Side-chain swaps in a nanobody designed against an ArsR-type protein

The target was an HTH arsR-type domain-containing protein from Bacillota.

Target sequence, possibly a single domain: MNHIQNAKVFKALCDPKRLAIIELLTNGEQCACVLLEQLDLTQSGLSYHMKILVESQLVQSRQEGKWMYYQISTEGRMAAVELLLAITATK

Starting nanobody, numbered sequentially: QVQLQESGGGLVQAGGSLRLSCKASGIIVSESIMTWYRQAPGKERELVALINDDGQIYTVDSVKGRFTISRDNVQNTVYLEMNNLKPEDTAVYYCNALDLNIFKLYWGQGTQVTVSS

Computed backbone of the complex, before any changes:
Amino acid sequence: MNHIQNAKVFKALCDPKRLAIIELLTNGEQCACVLLEQLDLTQSGLSYHMKILVESQLVQSRQEGKWMYYQISTEGRMAAVELLLAITATK
Amino acid sequence: QVQLQESGGGLVQAGGSLRLSCKASGIIVSESIMTWYRQAPGKERELVALINDDGQIYTVDSVKGRFTISRDNVQNTVYLEMNNLKPEDTAVYYCNALDLNIFKLYWGQGTQVTVSS
């Protein structure tokens, strides 16, 4: 197992602000503008967190005009579940 | 180019057995997490069993004791041995590979399993 690569998913989840962001995304795709309205974050603060979530592949982004949109990645969620099950499998 | 090819599906009576195969190319099964999923009509795709790169296995409770995942590293192939099949096991079965270097999922096209009562 490559522990460095495996840890990226769990590191992305290891933050209360990022967990709050994910919770909002369970309602479906959200505009960065909606996320800013719901969270106590600056625009640069949100961008920082979203970069981490997107690079972990748990969240995917798209740009439409001047706005970023984010949603939970189905493929990323499935990969994270597979990883957790694989690393905690008992002998 | 990664390709996963499932085979071994078909029609079987309840209580019967099938063995599914997933032949991989472009990815090494012994360096990946290999997973079987299934999707029944009108339902979401669900994980059935996986085998990690160290050869350790996870199987969901609903099929534990009836289904066994295994792999052949020489043939670069993963298997799902299904015993004591029930009508509720009827689904399309998909092979899935997680490349741990780039954290990317690859999917096969699926093979139909139909269990008649």

All structures and binding effects described here were predicted by computation, and none was measured in a laboratory.

The first mutant was Y58R/L105M. The nanobody's Tyr58, in CDR2, had rested on target Leu85, and Leu105, in CDR3, on target Glu75 and Ala79. The modelled interaction became much weaker. No reliable binding arrangement emerged, perhaps because a charged arginine suited the leucine surface poorly or because methionine fitted less snugly than leucine.

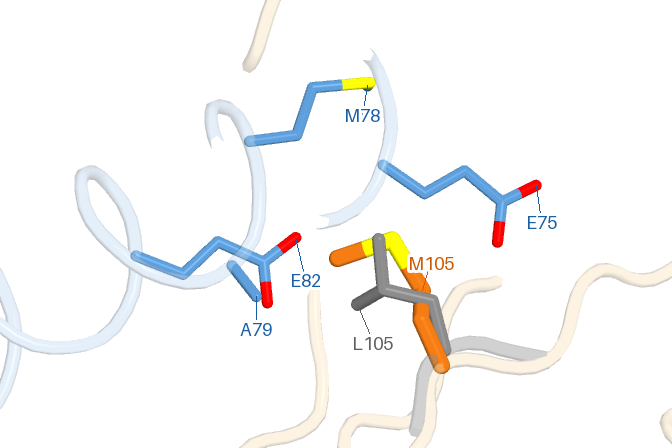
L105M beside target Glu75, Met78, Ala79 and Glu82, with the old side chain gray, the new one orange and target residues blue. In every panel, a dashed line is a polar contact in that particular model; the text goes by what most predictions agree on, which may be fewer bonds.

L98P/L105M altered two CDR3 leucines that both lay against target Ala79. The pair was predicted to be severely damaging. The nanobody's placement became uncertain; proline removes a backbone NH and may have distorted the loop, although the methionine could also have contributed.

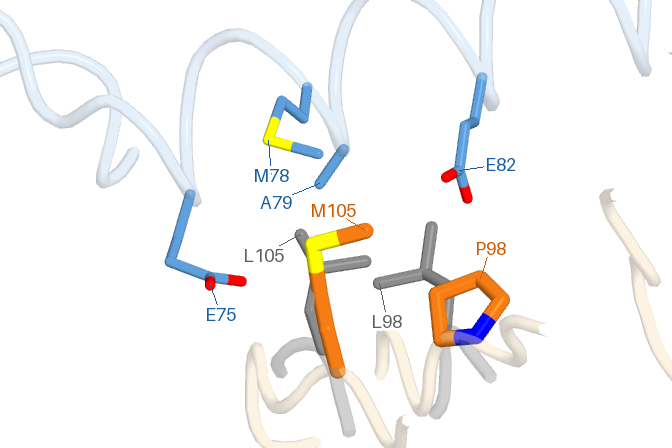
L98P and L105M near target Glu75, Met78, Ala79 and Glu82.

In Y58W/I102M, the tyrosine on target Leu85 was replaced along with Ile102, a CDR3 residue whose backbone hydrogen-bonded to target Gln57. These swaps were predicted to be tolerated, without a gain, so the starting design remained the parent sequence. Trp58 still covered Leu85 and Met102 kept the bond, plausibly because a backbone contact depends little on the side chain. The nanobody's Ile33 lost contact with target Glu82.

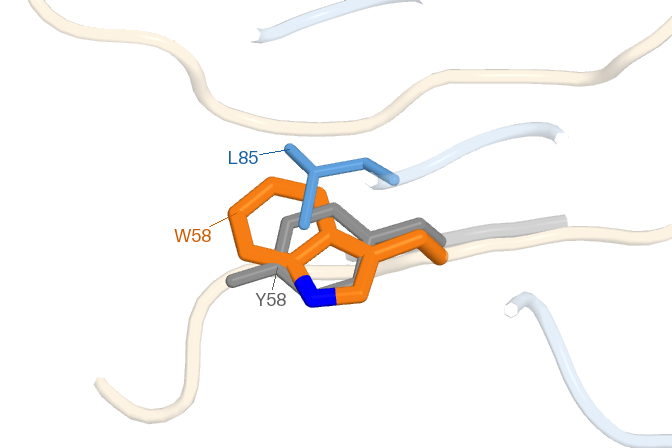
Y58W beside target Leu85.

I33L/F103Y came next. Ile33, in CDR1, had nestled against target Glu82, Leu83 and Ala86, while Phe103, in CDR3, touched target Val9, Gln57, Ala79 and Leu83 and bonded to Gln57 through its backbone. The modelled interaction weakened sharply. With no dependable complex to inspect, either the shifted branch of leucine or a hydroxyl entering a largely nonpolar site could have been responsible.

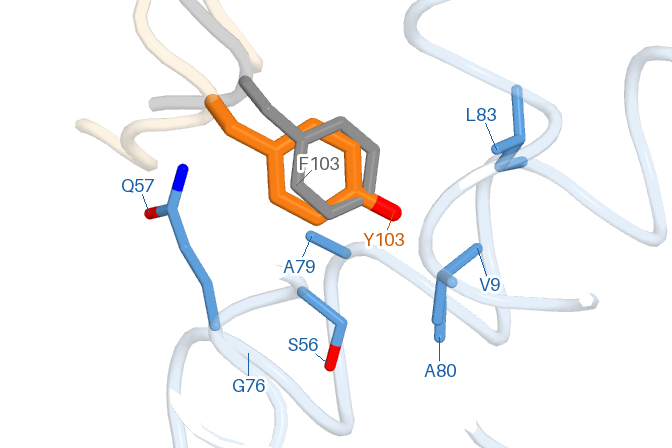
F103Y among target Val9, Gln57, Ala79 and Leu83.

I33R/L105F replaced the same isoleucine and the leucine over target Glu75 and Ala79. The prediction was one of heavy damage, with no settled orientation for the nanobody. Arginine might in principle pair with target Glu82, but it would also bring charge and length against Leu83 and Ala86.

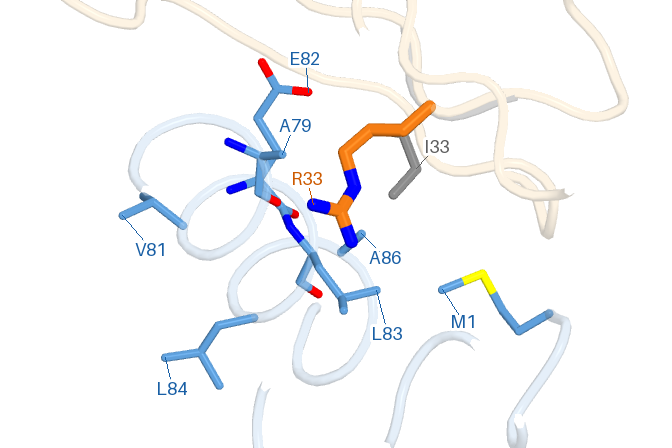
I33R, laid onto the parent's pose, near target Glu82, Leu83 and Ala86.

F103G/L105F removed the ring that reached target Val9 and Leu83 and put a ring in place of the nanobody's Leu105. A far weaker modelled interaction resulted. The complex was poorly defined, probably in part because glycine left the nonpolar site empty and made CDR3 more flexible.

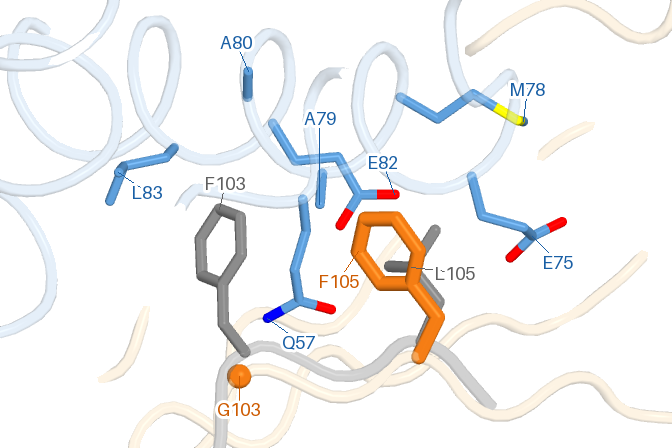
F103G and L105F, laid onto the parent's pose, near target Gln57, Glu75, Ala79 and Leu83.

D53M/L105V paired a shorter residue at 105 with a swap at Asp53, in CDR2, which had touched target Met1 and hydrogen-bonded to its backbone. This mutant was predicted to be damaging. Met53 found no lasting partner, and Val105 kept target Ala79 but no longer reached Glu75. The nanobody's Asn96 gained a hydrogen bond to target Glu82, while Ile33 lost Glu82 and Leu83. The new bond apparently did not offset the losses.

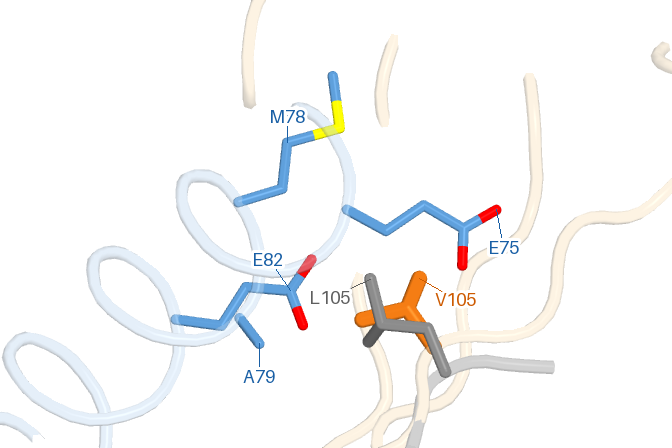
L105V beside target Glu75, Met78, Ala79 and Glu82.

D54S/L100M concerned the edge of the interface. Asp54, in CDR2, had only brushed target Met1, and Leu100, in CDR3, had grazed target Met1, Gln5, Asn6 and Leu83. The modelled interaction was essentially unchanged, and the parent sequence was retained. Ser54 made no steady contact and Met100 stayed peripheral, which probably explained the tolerance. Elsewhere, the nanobody's Gln56 bonded to the backbone of target Ala89 and Phe103 reached target Ala80, while Ile33 lost Glu82.

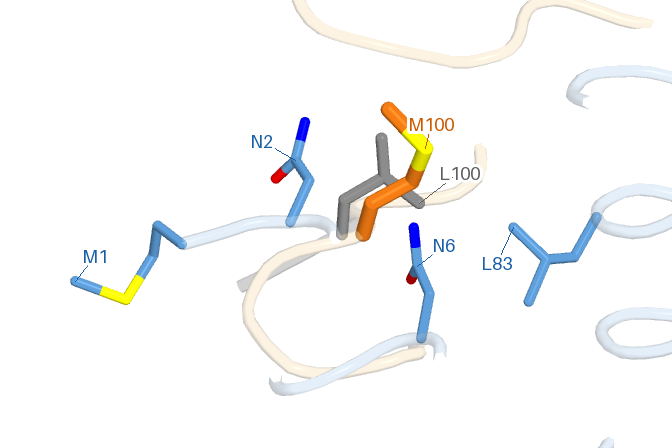
L100M near target Met1, Asn2, Asn6 and Leu83.

D53N/L105G neutralized the aspartate at target Met1 and deleted the side chain covering target Glu75 and Ala79. Together they were predicted to be highly damaging. No trustworthy arrangement remained. Glycine offered even less packing surface than valine had, a plausible cause, though the asparagine's share was unknown.

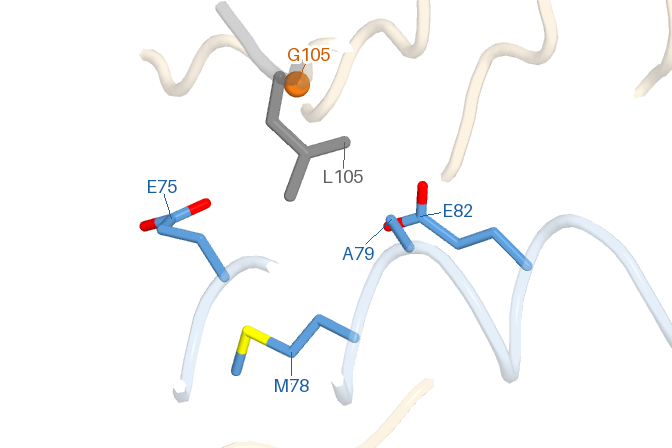
L105G beside target Glu75, Met78, Ala79 and Glu82.

With L98A/L105P, both nanobody leucines on target Ala79 were exchanged again. The modelled interaction was greatly weakened and its geometry unresolved. Alanine may have been too short to reach the target helix, and proline may have disrupted the end of CDR3.

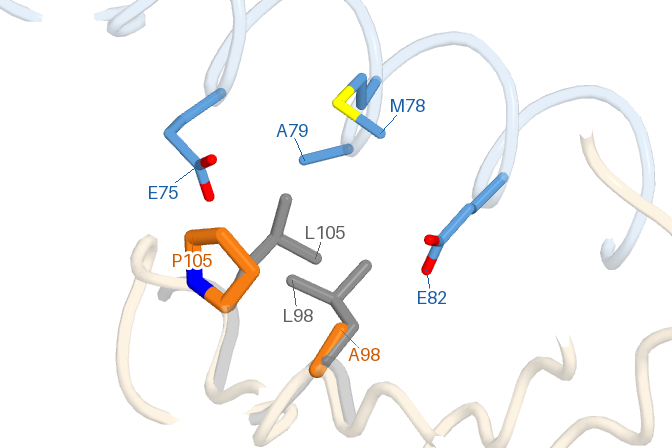
L98A and L105P, laid onto the parent's pose, near target Glu75, Met78, Ala79 and Glu82.

I33M/N52V changed two nanobody residues that met at target Ala86: Ile33 lay against it, and Asn52, in CDR2, touched it and hydrogen-bonded to its backbone. Severe damage was predicted, and the nanobody could not be placed with confidence. A valine side chain cannot make that bond, and methionine lacks the compact branch of isoleucine, so either swap might have mattered.

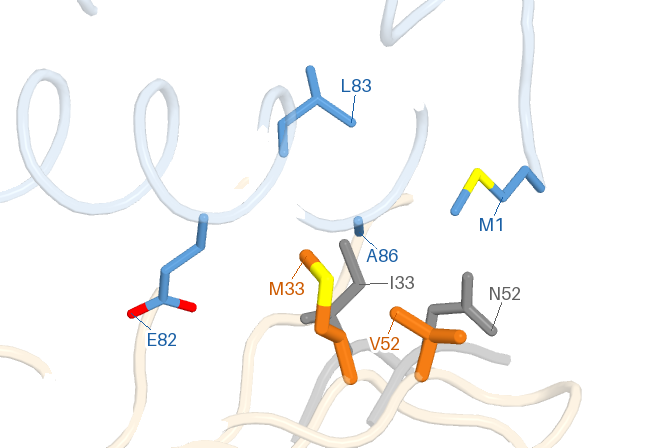
I33M and N52V near target Met1, Glu82, Leu83 and Ala86.

I33M/D53N kept Asn52, replacing instead the aspartate bonded to target Met1 along with the isoleucine on target Leu83. The modelled interaction again fell far below that of the parent sequence. No clear binding mode appeared. Suspicion of Met33 grew, but Asn53 had also featured only in heavily weakened mutants.

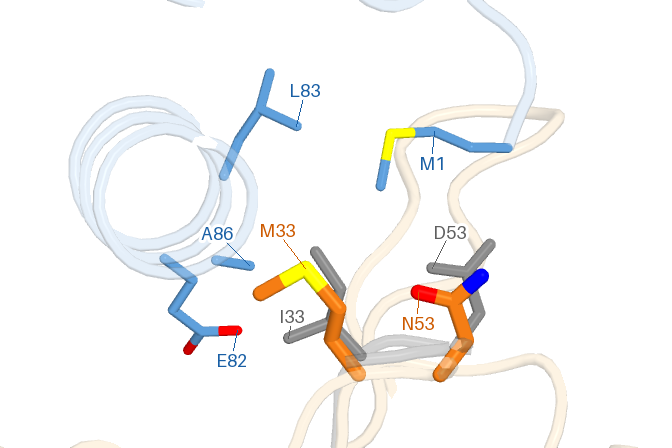
I33M and D53N near target Met1, Glu82, Leu83 and Ala86.

D54V/L98Y combined a swap at the aspartate that skimmed target Met1 with one at the leucine on target Ala79. It was predicted to be very damaging, leaving the complex ill defined. Because position 54 had accepted serine, crowding by the large tyrosine seemed the likelier cause, although valine could have strained CDR2.

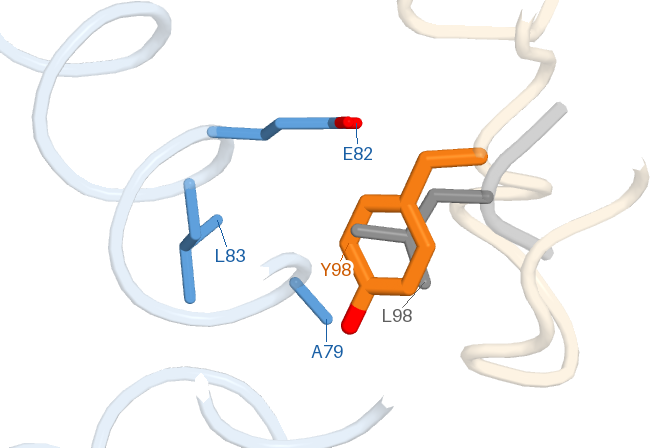
L98Y near target Ala79, Glu82 and Leu83.

T35W/Y58W replaced Thr35, a CDR1 residue hydrogen-bonded to target Glu82, and the tyrosine on target Leu85. The modelled interaction became far weaker, and no convincing arrangement was found. Trp58 had been tolerated earlier, which pointed to Trp35, probably too bulky for the space beside the glutamate.

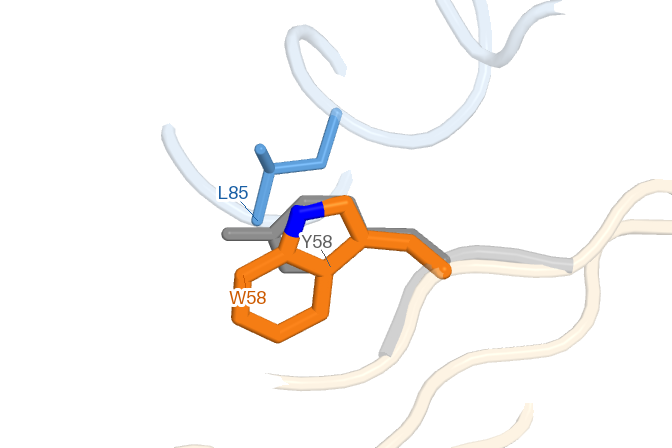
Y58W, laid onto the parent's pose, beside target Leu85.

I33L/L105V made two conservative swaps, at the residues facing target Leu83 and Ala79 respectively. The computed effect was severely damaging. The nanobody lost its defined position, which it had kept when Val105 accompanied Met53. This suggested that position 33 needed the particular shape of isoleucine as well as its hydrophobicity.

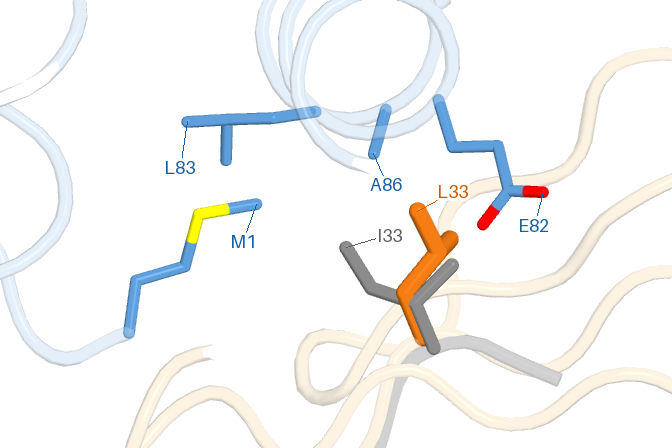
I33L near target Met1, Glu82, Leu83 and Ala86.

T35R/L50F enlarged both the threonine bonded to target Glu82 and Leu50, a CDR2 residue lying across target Glu82, Leu85 and Ala86. A large weakening of the modelled interaction followed. The docking was uncertain, and any attraction between arginine and glutamate may have been outweighed by crowding.

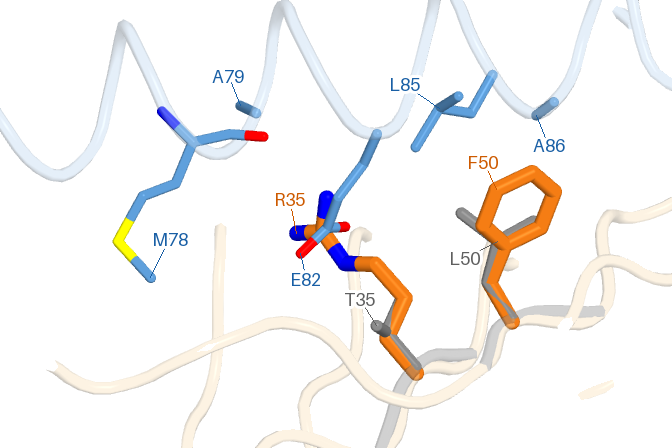
T35R and L50F, laid onto the parent's pose, near target Glu82, Leu85 and Ala86.

T35N/L50I revisited those two residues over target Glu82 with side chains close to the originals in size. This too was predicted to be highly damaging, with no reliable complex. Bulk alone therefore seemed an incomplete explanation; exact shape probably mattered at one or both positions.

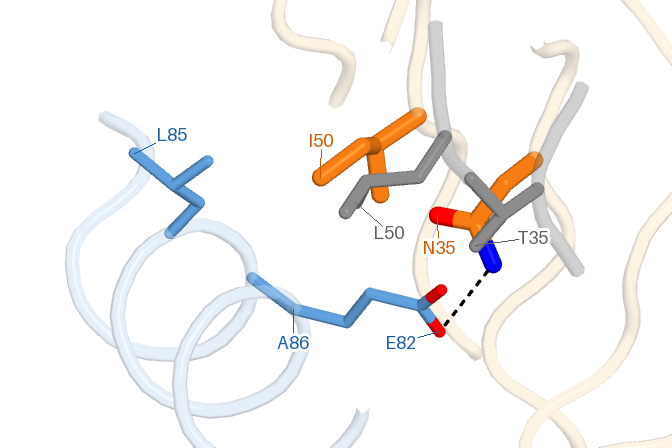
T35N and L50I near target Glu82, Leu85 and Ala86.

D53W/Y58I exchanged the aspartate bonded to target Met1 and the tyrosine on target Leu85. The pair was predicted to be advantageous and became the new parent sequence. Trp53 gave up the hydrogen bond but spread over target Met1, Ala86 and Ile87, while Ile58 touched both Leu85 and Ala89. The nanobody's Leu100 settled against Met1, and its framework Leu47 lost Leu85. Wider nonpolar packing was the likely benefit, the broad indole filling a site where methionine had found no hold, though neither swap was tested alone.

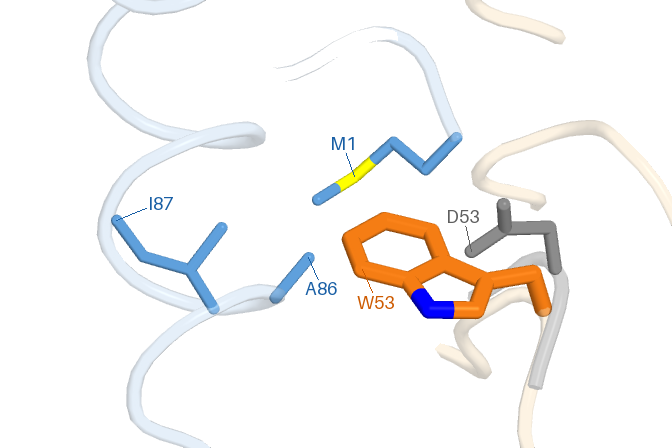
D53W beside target Met1, Ala86 and Ile87.

Q56N/N101D was made on this new parent. Gln56, in CDR2, had leaned on target Ala89, and Asn101, in CDR3, had only grazed target Gln5. The modelled interaction grew stronger, and both swaps were kept. Asn56 hydrogen-bonded to the backbone of Ala89 and lay against Ala89, Thr90 and Lys91, whereas Asp101 just brushed target Asn2 and Gln5. The shorter amide probably fitted the target's C-terminal tail better, but a contribution from the new charge could not be excluded.

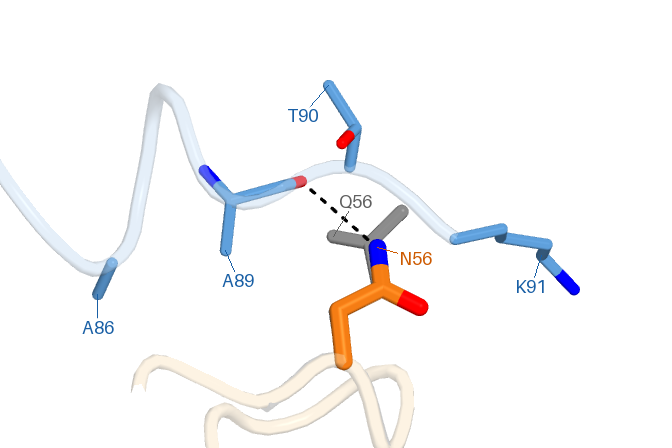
Q56N beside target Ala86, Ala89, Thr90 and Lys91.

The best design overall thus carried D53W/Q56N/Y58I/N101D. Its modelled interaction was much stronger than that of the starting nanobody, although confidence in the predicted interface was only moderate.

Final sequence: QVQLQESGGGLVQAGGSLRLSCKASGIIVSESIMTWYRQAPGKERELVALINWDGNIITVDSVKGRFTISRDNVQNTVYLEMNNLKPEDTAVYYCNALDLDIFKLYWGQGTQVTVSS

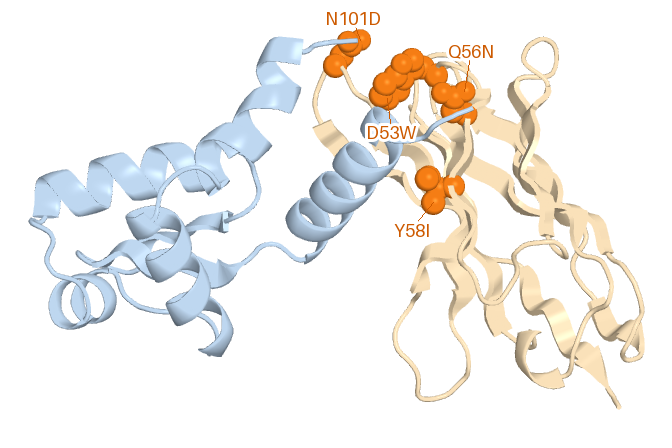
The final complex, with the target pale blue, the nanobody pale orange and side chains that differ from the start as orange spheres.

The predictions favored a binder that closely followed the target helix from Glu75 to Ile87. On the nanobody, this meant isoleucine at 33 and leucine at 50 around target Glu82 and Ala86, leucines at 98 and 105 over target Ala79, and phenylalanine at 103 against target Val9 and Leu83. Framework Tyr37 and Trp107 covered target Met78 and hydrogen-bonded to Glu82 and Glu75 respectively, while Asn52 bonded to the backbone of target Ala86 and the backbone at 102 to target Gln57. Thr35 also appeared worth keeping, although its bond to Glu82 was absent from the final model.

Every mutant that altered nanobody position 33, 35, 50, 52, 98, 103 or 105 was predicted to bind more weakly. Although the swaps always came in pairs, this argued against added bulk, charge, glycine, proline and even changed branching in that core. Predicted gains lay at the rim, near the target's two termini, which favored a broad aromatic at 53 over Met1 and Ile87, a branched nonpolar residue at 58 over Leu85 and Ala89, and a short amide at 56 for the Ala89 backbone.